Interviewer: The target is a DUF2007 domain-containing protein from Halovibrio, possibly just one domain of it: MTQVVSATYNSTMQAVNAYDELISMDFPREKVFFDKDANVVKVIVPDPGQREAQEMLNRHEPVDVQITPYEE

The starting nanobody, numbered sequentially along its chain, is: QVQLQESGGGLVQAGGSLRLSCAASGGTSSLKNMAWFRQAPGKAREFAAGITVRSGVTDYEDSVKGRFTISRDNAKNTMYLQMNSLKPEDTAVYYCAAATIYRGSGYNSESYYSYWGKGTQVTVSS

Designer: Every structure and outcome here comes from computational prediction, and none from an experiment.

Interviewer: Will Y102N+G104S let the binder engage the target more strongly?

Designer: No, far less strongly, the prediction says. In the binder's CDR3, Tyr102 rests against the target's Asn17, Asp20, Glu21 and His60, while Gly104 only brushes its Arg59 and Glu61. The variant has no reliable pose. Losing the broad ring is a plausible cause, but the mutations come together.

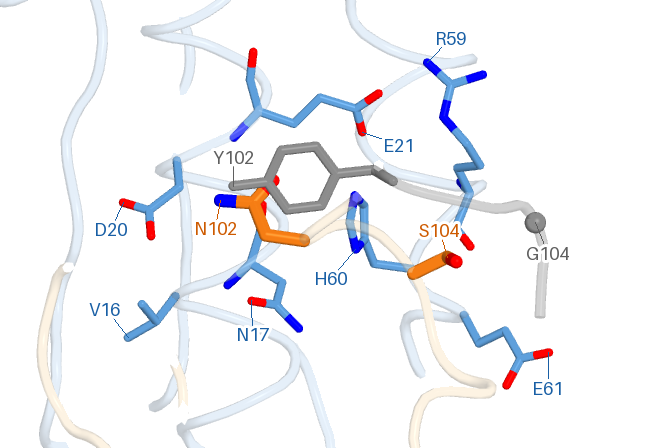
Y102N+G104S laid onto the earlier pose near target Asn17, Glu21 and His60, with old side chains gray, new ones orange and target residues blue. Dashes in these pictures mark polar contacts in a single prediction; the description keeps to bonds found in a majority of the models.

Interviewer: Does G50A compromise recognition of the target?

Designer: No, predicted recognition is essentially unaffected. Gly50 in CDR2 hardly reaches target Met13, and alanine's methyl settles against it. Elsewhere, binder Ser105 gains a hydrogen bond to target Glu61, but binder Tyr102 and Tyr107 lose contact with target His60 and Gln14, respectively. These shifts may cancel out. The starting design stays.

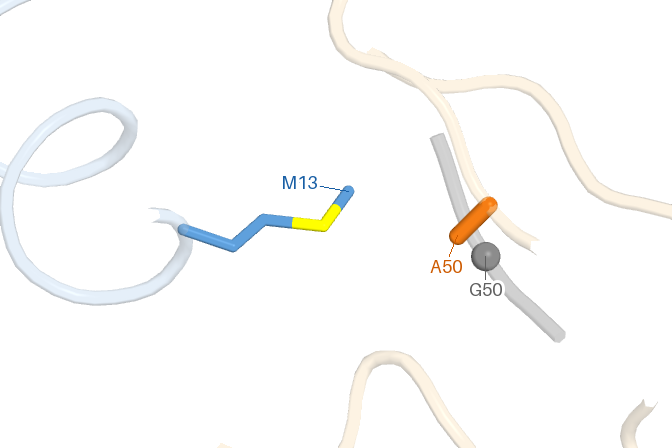
G50A beside target Met13.

Interviewer: Is binding preserved in the R54T+S55G variant?

Designer: No, it's predicted to be reduced. Arg54 in CDR2 forms a salt bridge with target Asp20, and Ser55 grazes target Val16 and Asp20. The variant cannot be placed with confidence. Threonine has no charge to pair with aspartate, though glycine may also loosen the loop.

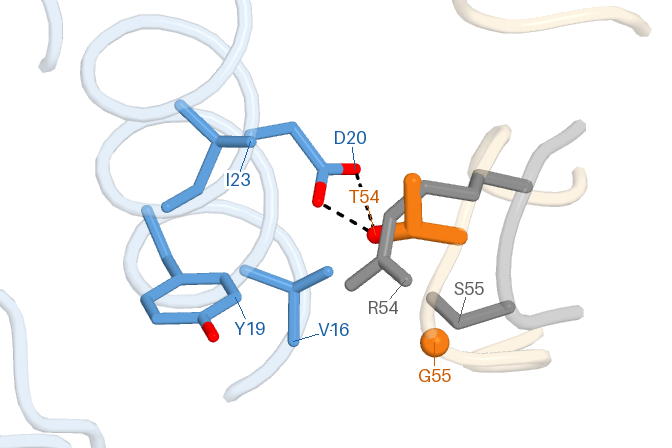
R54T+S55G near target Val16 and Asp20.

Interviewer: Will I51M+T52I strengthen the interaction?

Designer: No, the model expects it to weaken. In CDR2, Ile51 only skims target Met13, whereas Thr52 sits against both Met13 and Val16. No dependable pose emerges. Isoleucine might be too bulky there, but this step cannot separate it from the methionine.

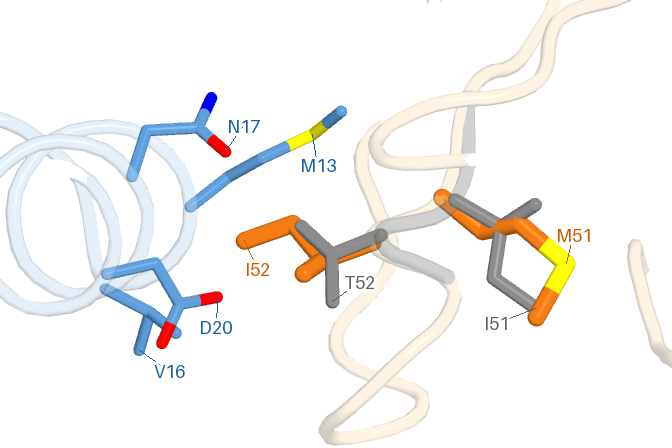
I51M+T52I near target Met13, Val16 and Asn17.

Interviewer: Does S55L+T58S compromise recognition?

Designer: No, predicted recognition improves greatly. Leu55 in CDR2 lies against target Val16, which serine scarcely reached, while binder position 58 only brushes target Met13 with either side chain. A new hydrophobic contact is the likelier explanation, though neither mutation is tested alone. Both carry forward in the best design so far.

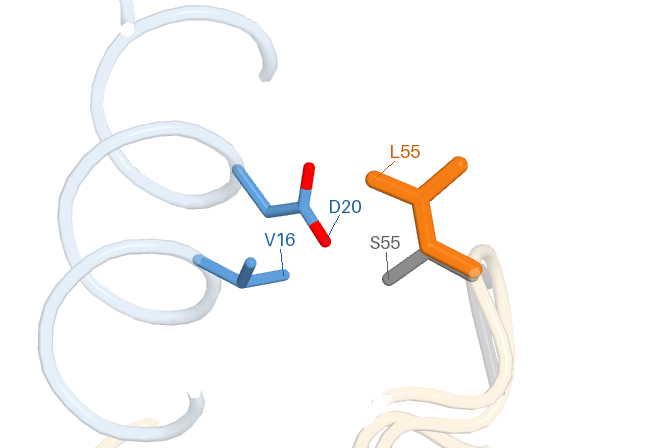
S55L beside target Val16 and Asp20.

Interviewer: Is binding preserved with N33G+Y102F?

Designer: No, it falls sharply in the prediction. Asn33 in CDR1 touches target Met13 and hydrogen-bonds to target Asn17. Glycine removes that side chain, and phenylalanine strips the hydroxyl from binder Tyr102, which faces a polar patch. Either loss could matter, and the resulting pose is too uncertain to read.

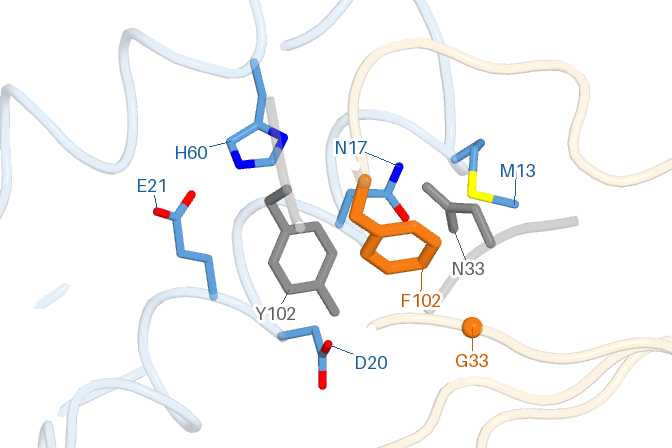
N33G+Y102F near target Met13, Asn17, Glu21 and His60.

Interviewer: Will N33E+S58T give stronger engagement?

Designer: No, much weaker engagement is predicted, with no trustworthy pose. Binder position 58 merely regains its original threonine at the edge of target Met13. Glutamate replaces binder Asn33 with a longer, charged group that cannot donate a hydrogen bond to target Asn17. That seems unfavorable, but the reversion could contribute too.

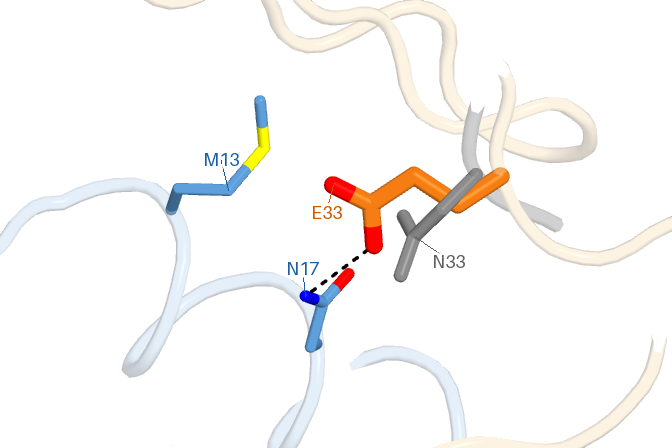
N33E beside target Met13 and Asn17.

Interviewer: Does Y102N+Y107H compromise recognition?

Designer: Yes, severely, according to the model. Binder Asn102 makes backbone hydrogen bonds with target Asn17 and His60, but loses tyrosine's contacts with Asp20 and Glu21. Also in CDR3, His107 keeps contact with target Met13 while giving up Tyr107's hydrogen bond to Ser11 and its contact with Gln14. Binder Asn33 loses its bond to target Asn17 as well. The smaller side chains apparently cover too little surface.

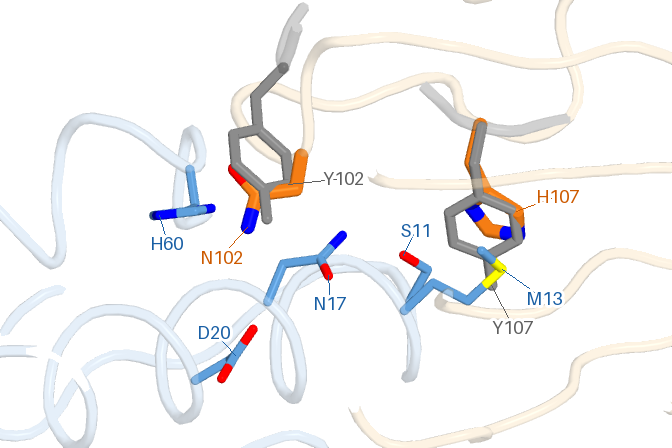
Y102N+Y107H near target Ser11, Met13, Asn17 and His60, with the old binder laid onto the new pose.

Interviewer: Is binding preserved in the S58N+Y102R variant?

Designer: No, the computed binding is far weaker. Binder Ser58 has little contact to lose, only a graze of target Met13. Arginine at 102 might seem suited to the target's acidic Asp20 and Glu21, yet no convincing pose forms. A flexible charged chain may be a poor substitute for the ring, although the asparagine could share the blame.

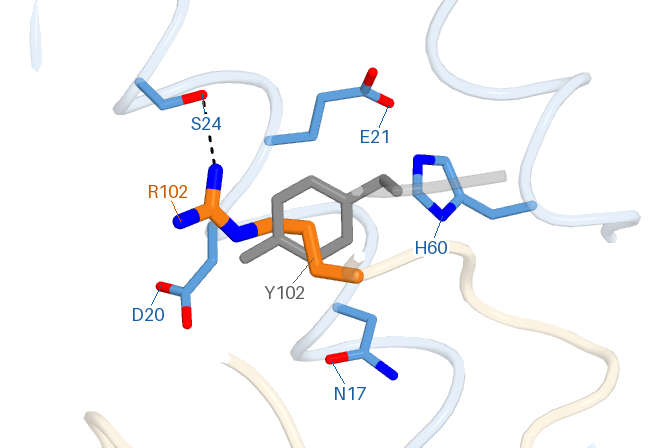
Y102R near target Asn17, Asp20, Glu21 and His60.

Interviewer: Will G50R+R103Y make the binder hold more strongly?

Designer: No, far less strongly in the prediction, and its placement is uncertain. Binder Gly50 lies close to target Met13, where alanine fits but arginine could crowd the interface. Arg103 in CDR3 only skims target Arg59, so its contacts say little about tyrosine's effect.

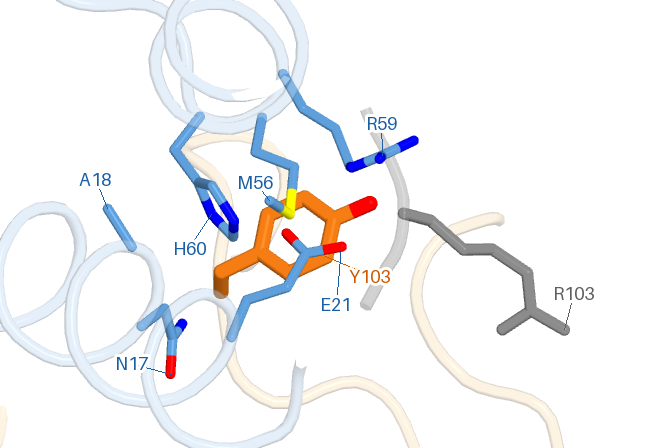
R103Y laid onto the earlier pose near target Glu21, Arg59 and His60.

Interviewer: Does T52I by itself compromise recognition?

Designer: Yes, predicted recognition drops steeply, leaving no reliable pose. This isolates binder Thr52, which nestles against target Met13 and Val16. Although those neighbors are hydrophobic, a greasier side chain does not help. I infer that the space is tight or that threonine's hydroxyl supports the loop.

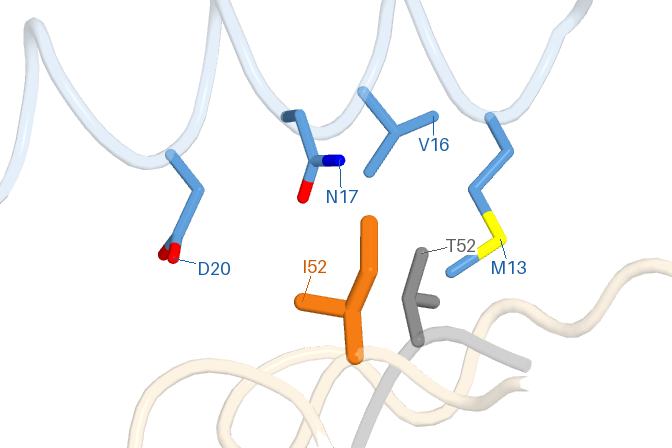
T52I near target Met13, Val16 and Asn17.

Interviewer: Is binding preserved with V57Q?

Designer: Preserved and improved, as modelled. Gln57 in CDR2 keeps valine's contacts with target Thr12, Met13 and Val16, and its amide adds a hydrogen bond to target Lys36. That extra reach probably explains the gain, even though binder Arg54 now sits near the target's similarly charged Arg29. V57Q joins the best design so far.

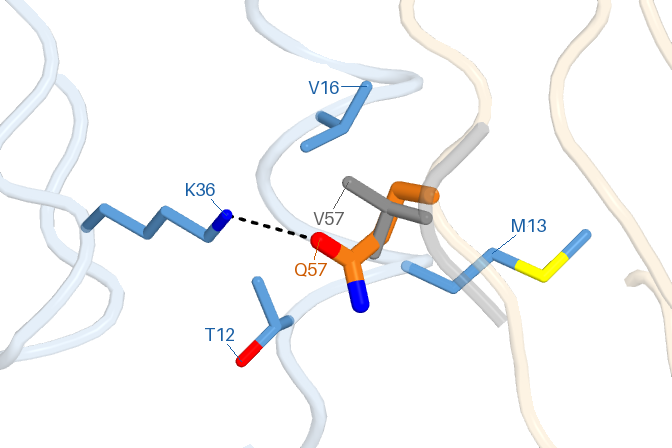
V57Q with target Thr12, Met13, Val16 and Lys36.

Interviewer: Will G50A+G104R let the binder engage more strongly?

Designer: Yes, more strongly, by prediction. Binder Ala50 meets target Met13, and binder Asn33 gains contact with it too. Where Gly104 hardly reached the target, Arg104 lies along its Arg59 and Glu61 and hydrogen-bonds to the backbone of its Asn58. G50A alone was neutral in the starting design, which points toward the arginine, though the background has changed. Both mutations carry forward.

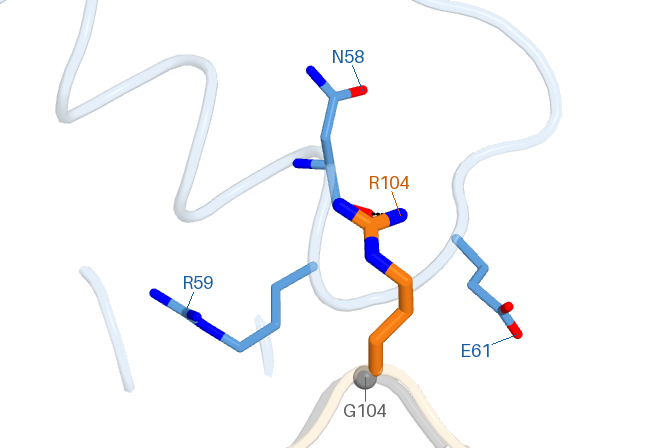
G104R with target Asn58, Arg59 and Glu61.

Interviewer: Does Q57L+D59I compromise recognition?

Designer: Yes, a large loss is predicted, with no credible pose. Leucine cannot make binder Gln57's hydrogen bond to target Lys36, and isoleucine replaces CDR2's Asp59, which rests on target Met13. Valine was tolerated at 57 without that bond, so side-chain shape or the change at 59 probably matters too.

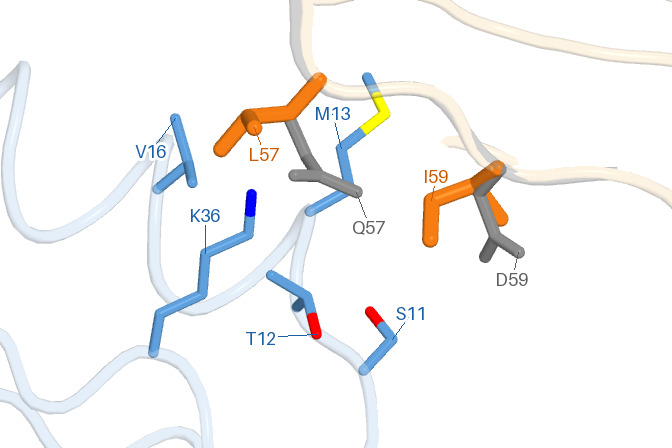
Q57L+D59I laid onto the earlier pose near target Thr12, Met13, Val16 and Lys36.

Interviewer: Is binding preserved in the R54K variant?

Designer: No, it's greatly reduced in the model. Binder Arg54 forms a salt bridge with target Asp20, whereas lysine only just reaches that residue. Positive charge alone is apparently insufficient, and arginine's length and broad, hydrogen-bonding tip seem to be needed.

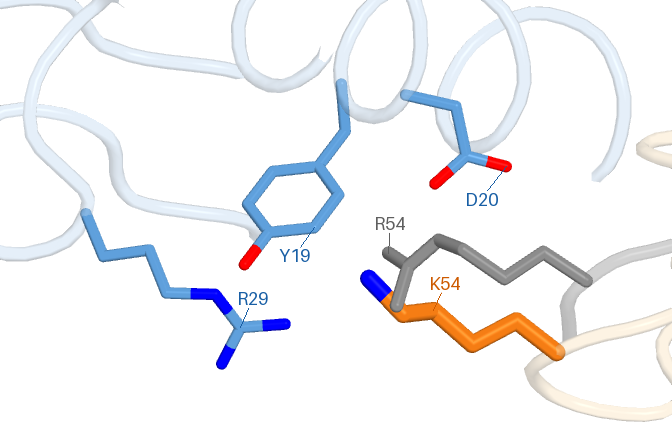
R54K near target Tyr19, Asp20 and Arg29.

Interviewer: Will K32R strengthen engagement?

Designer: No, it's predicted to engage about as strongly. Lys32 in CDR1 has no consistent contact with the target, and arginine merely brushes target Ser24. The position looks peripheral, and the best design so far keeps its lysine.

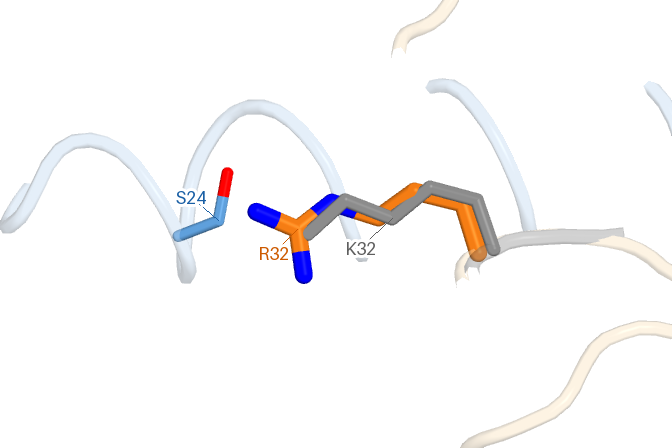
K32R beside target Ser24.

Interviewer: Does R103K+Y112R compromise recognition?

Designer: Yes, the prediction is for poorer recognition. Both CDR3 positions touch the target only lightly before and after: 103 at Arg59, and 112 at Asn17, with arginine also skimming His60. Binder Lys32 and Arg54 gain hydrogen bonds to target Ser24, while binder Asn33 loses contact with target Met13. These contacts don't clearly explain the decline.

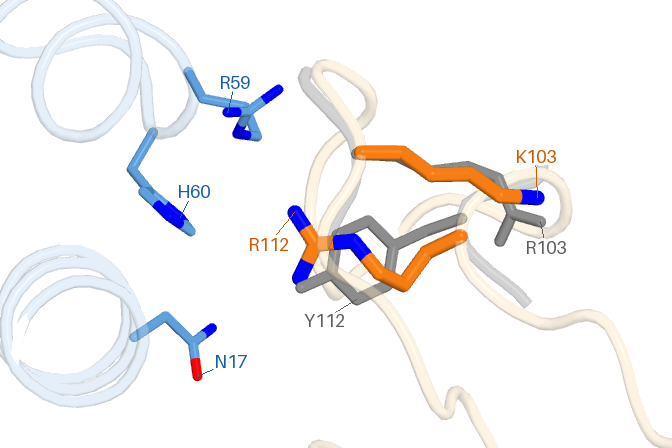
R103K+Y112R near target Asn17, Arg59 and His60.

Interviewer: Is binding preserved with Y112L?

Designer: No, predicted binding is much reduced. Binder Tyr112 only grazes target Asn17, and leucine makes no lasting contact. The larger changes lie elsewhere: binder Asn33 and Asp59 come away from target Met13, and binder Tyr107 loses its hydrogen bond to target Ser11. Binder Leu55 does gain contact with target Tyr19. I infer that Tyr112 helps hold the binding loops in position.

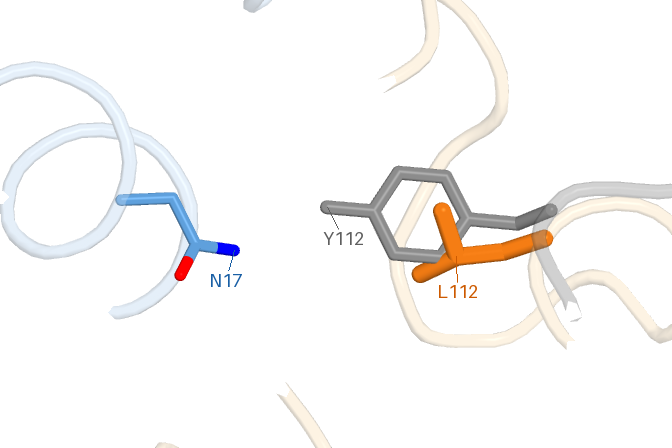
Y112L beside target Asn17.

Interviewer: Will Y102V let the binder engage more strongly?

Designer: No, far less strongly, the model suggests, and it finds no dependable pose. In the best design so far, Tyr102 spans target Asn17, Glu21 and His60. Valine is short and nonpolar, and presumably cannot cover that patch. Here the loss traces to position 102 alone.

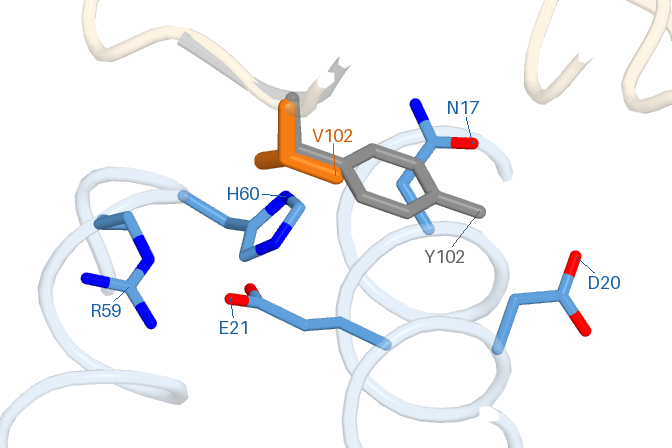
Y102V near target Asn17, Glu21 and His60.

Interviewer: Which design comes out best overall?

Designer: The one carrying G50A+S55L+V57Q+T58S+G104R. It has a confidently modelled interface and is predicted to bind far better than the start: QVQLQESGGGLVQAGGSLRLSCAASGGTSSLKNMAWFRQAPGKAREFAAAITVRLGQSDYEDSVKGRFTISRDNAKNTMYLQMNSLKPEDTAVYYCAAATIYRRSGYNSESYYSYWGKGTQVTVSS

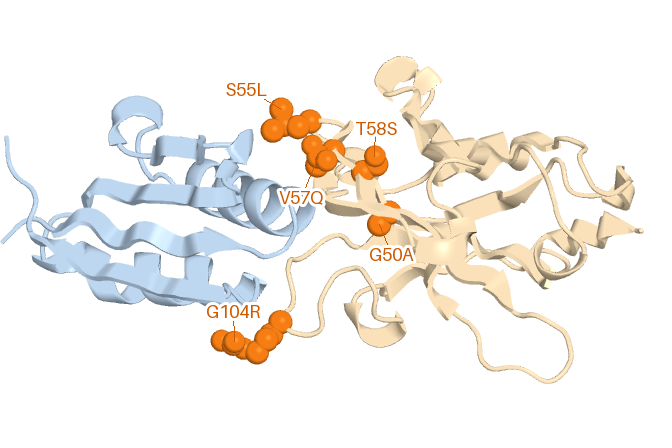
The final complex, with the target pale blue, the binder pale orange and side chains that differ from the start as orange spheres.

Interviewer: What does this target want from a binder?

Designer: The predictions favor a close fit around the target's helical Met13 and Val16, with polar contacts around it. On the binder, that means a small residue at 50, threonine at 52, leucine at 55, and glutamine at 57 to reach target Lys36. Arg54 pairs with target Asp20, Tyr102 covers target Asn17, Glu21 and His60, and Arg104 extends to target Asn58, Arg59 and Glu61. Binder Asn33, Asp59 and Tyr107 also look worth keeping around target Met13, Asn17 and Ser11, although each is only changed alongside another mutation.

The predictions argue against isoleucine at 52, lysine at 54, and replacing Tyr102 or Tyr112. Added hydrophobicity is not reliably helpful, keeping a charge does not guarantee keeping a salt bridge, and a residue with little target contact may still support the interface.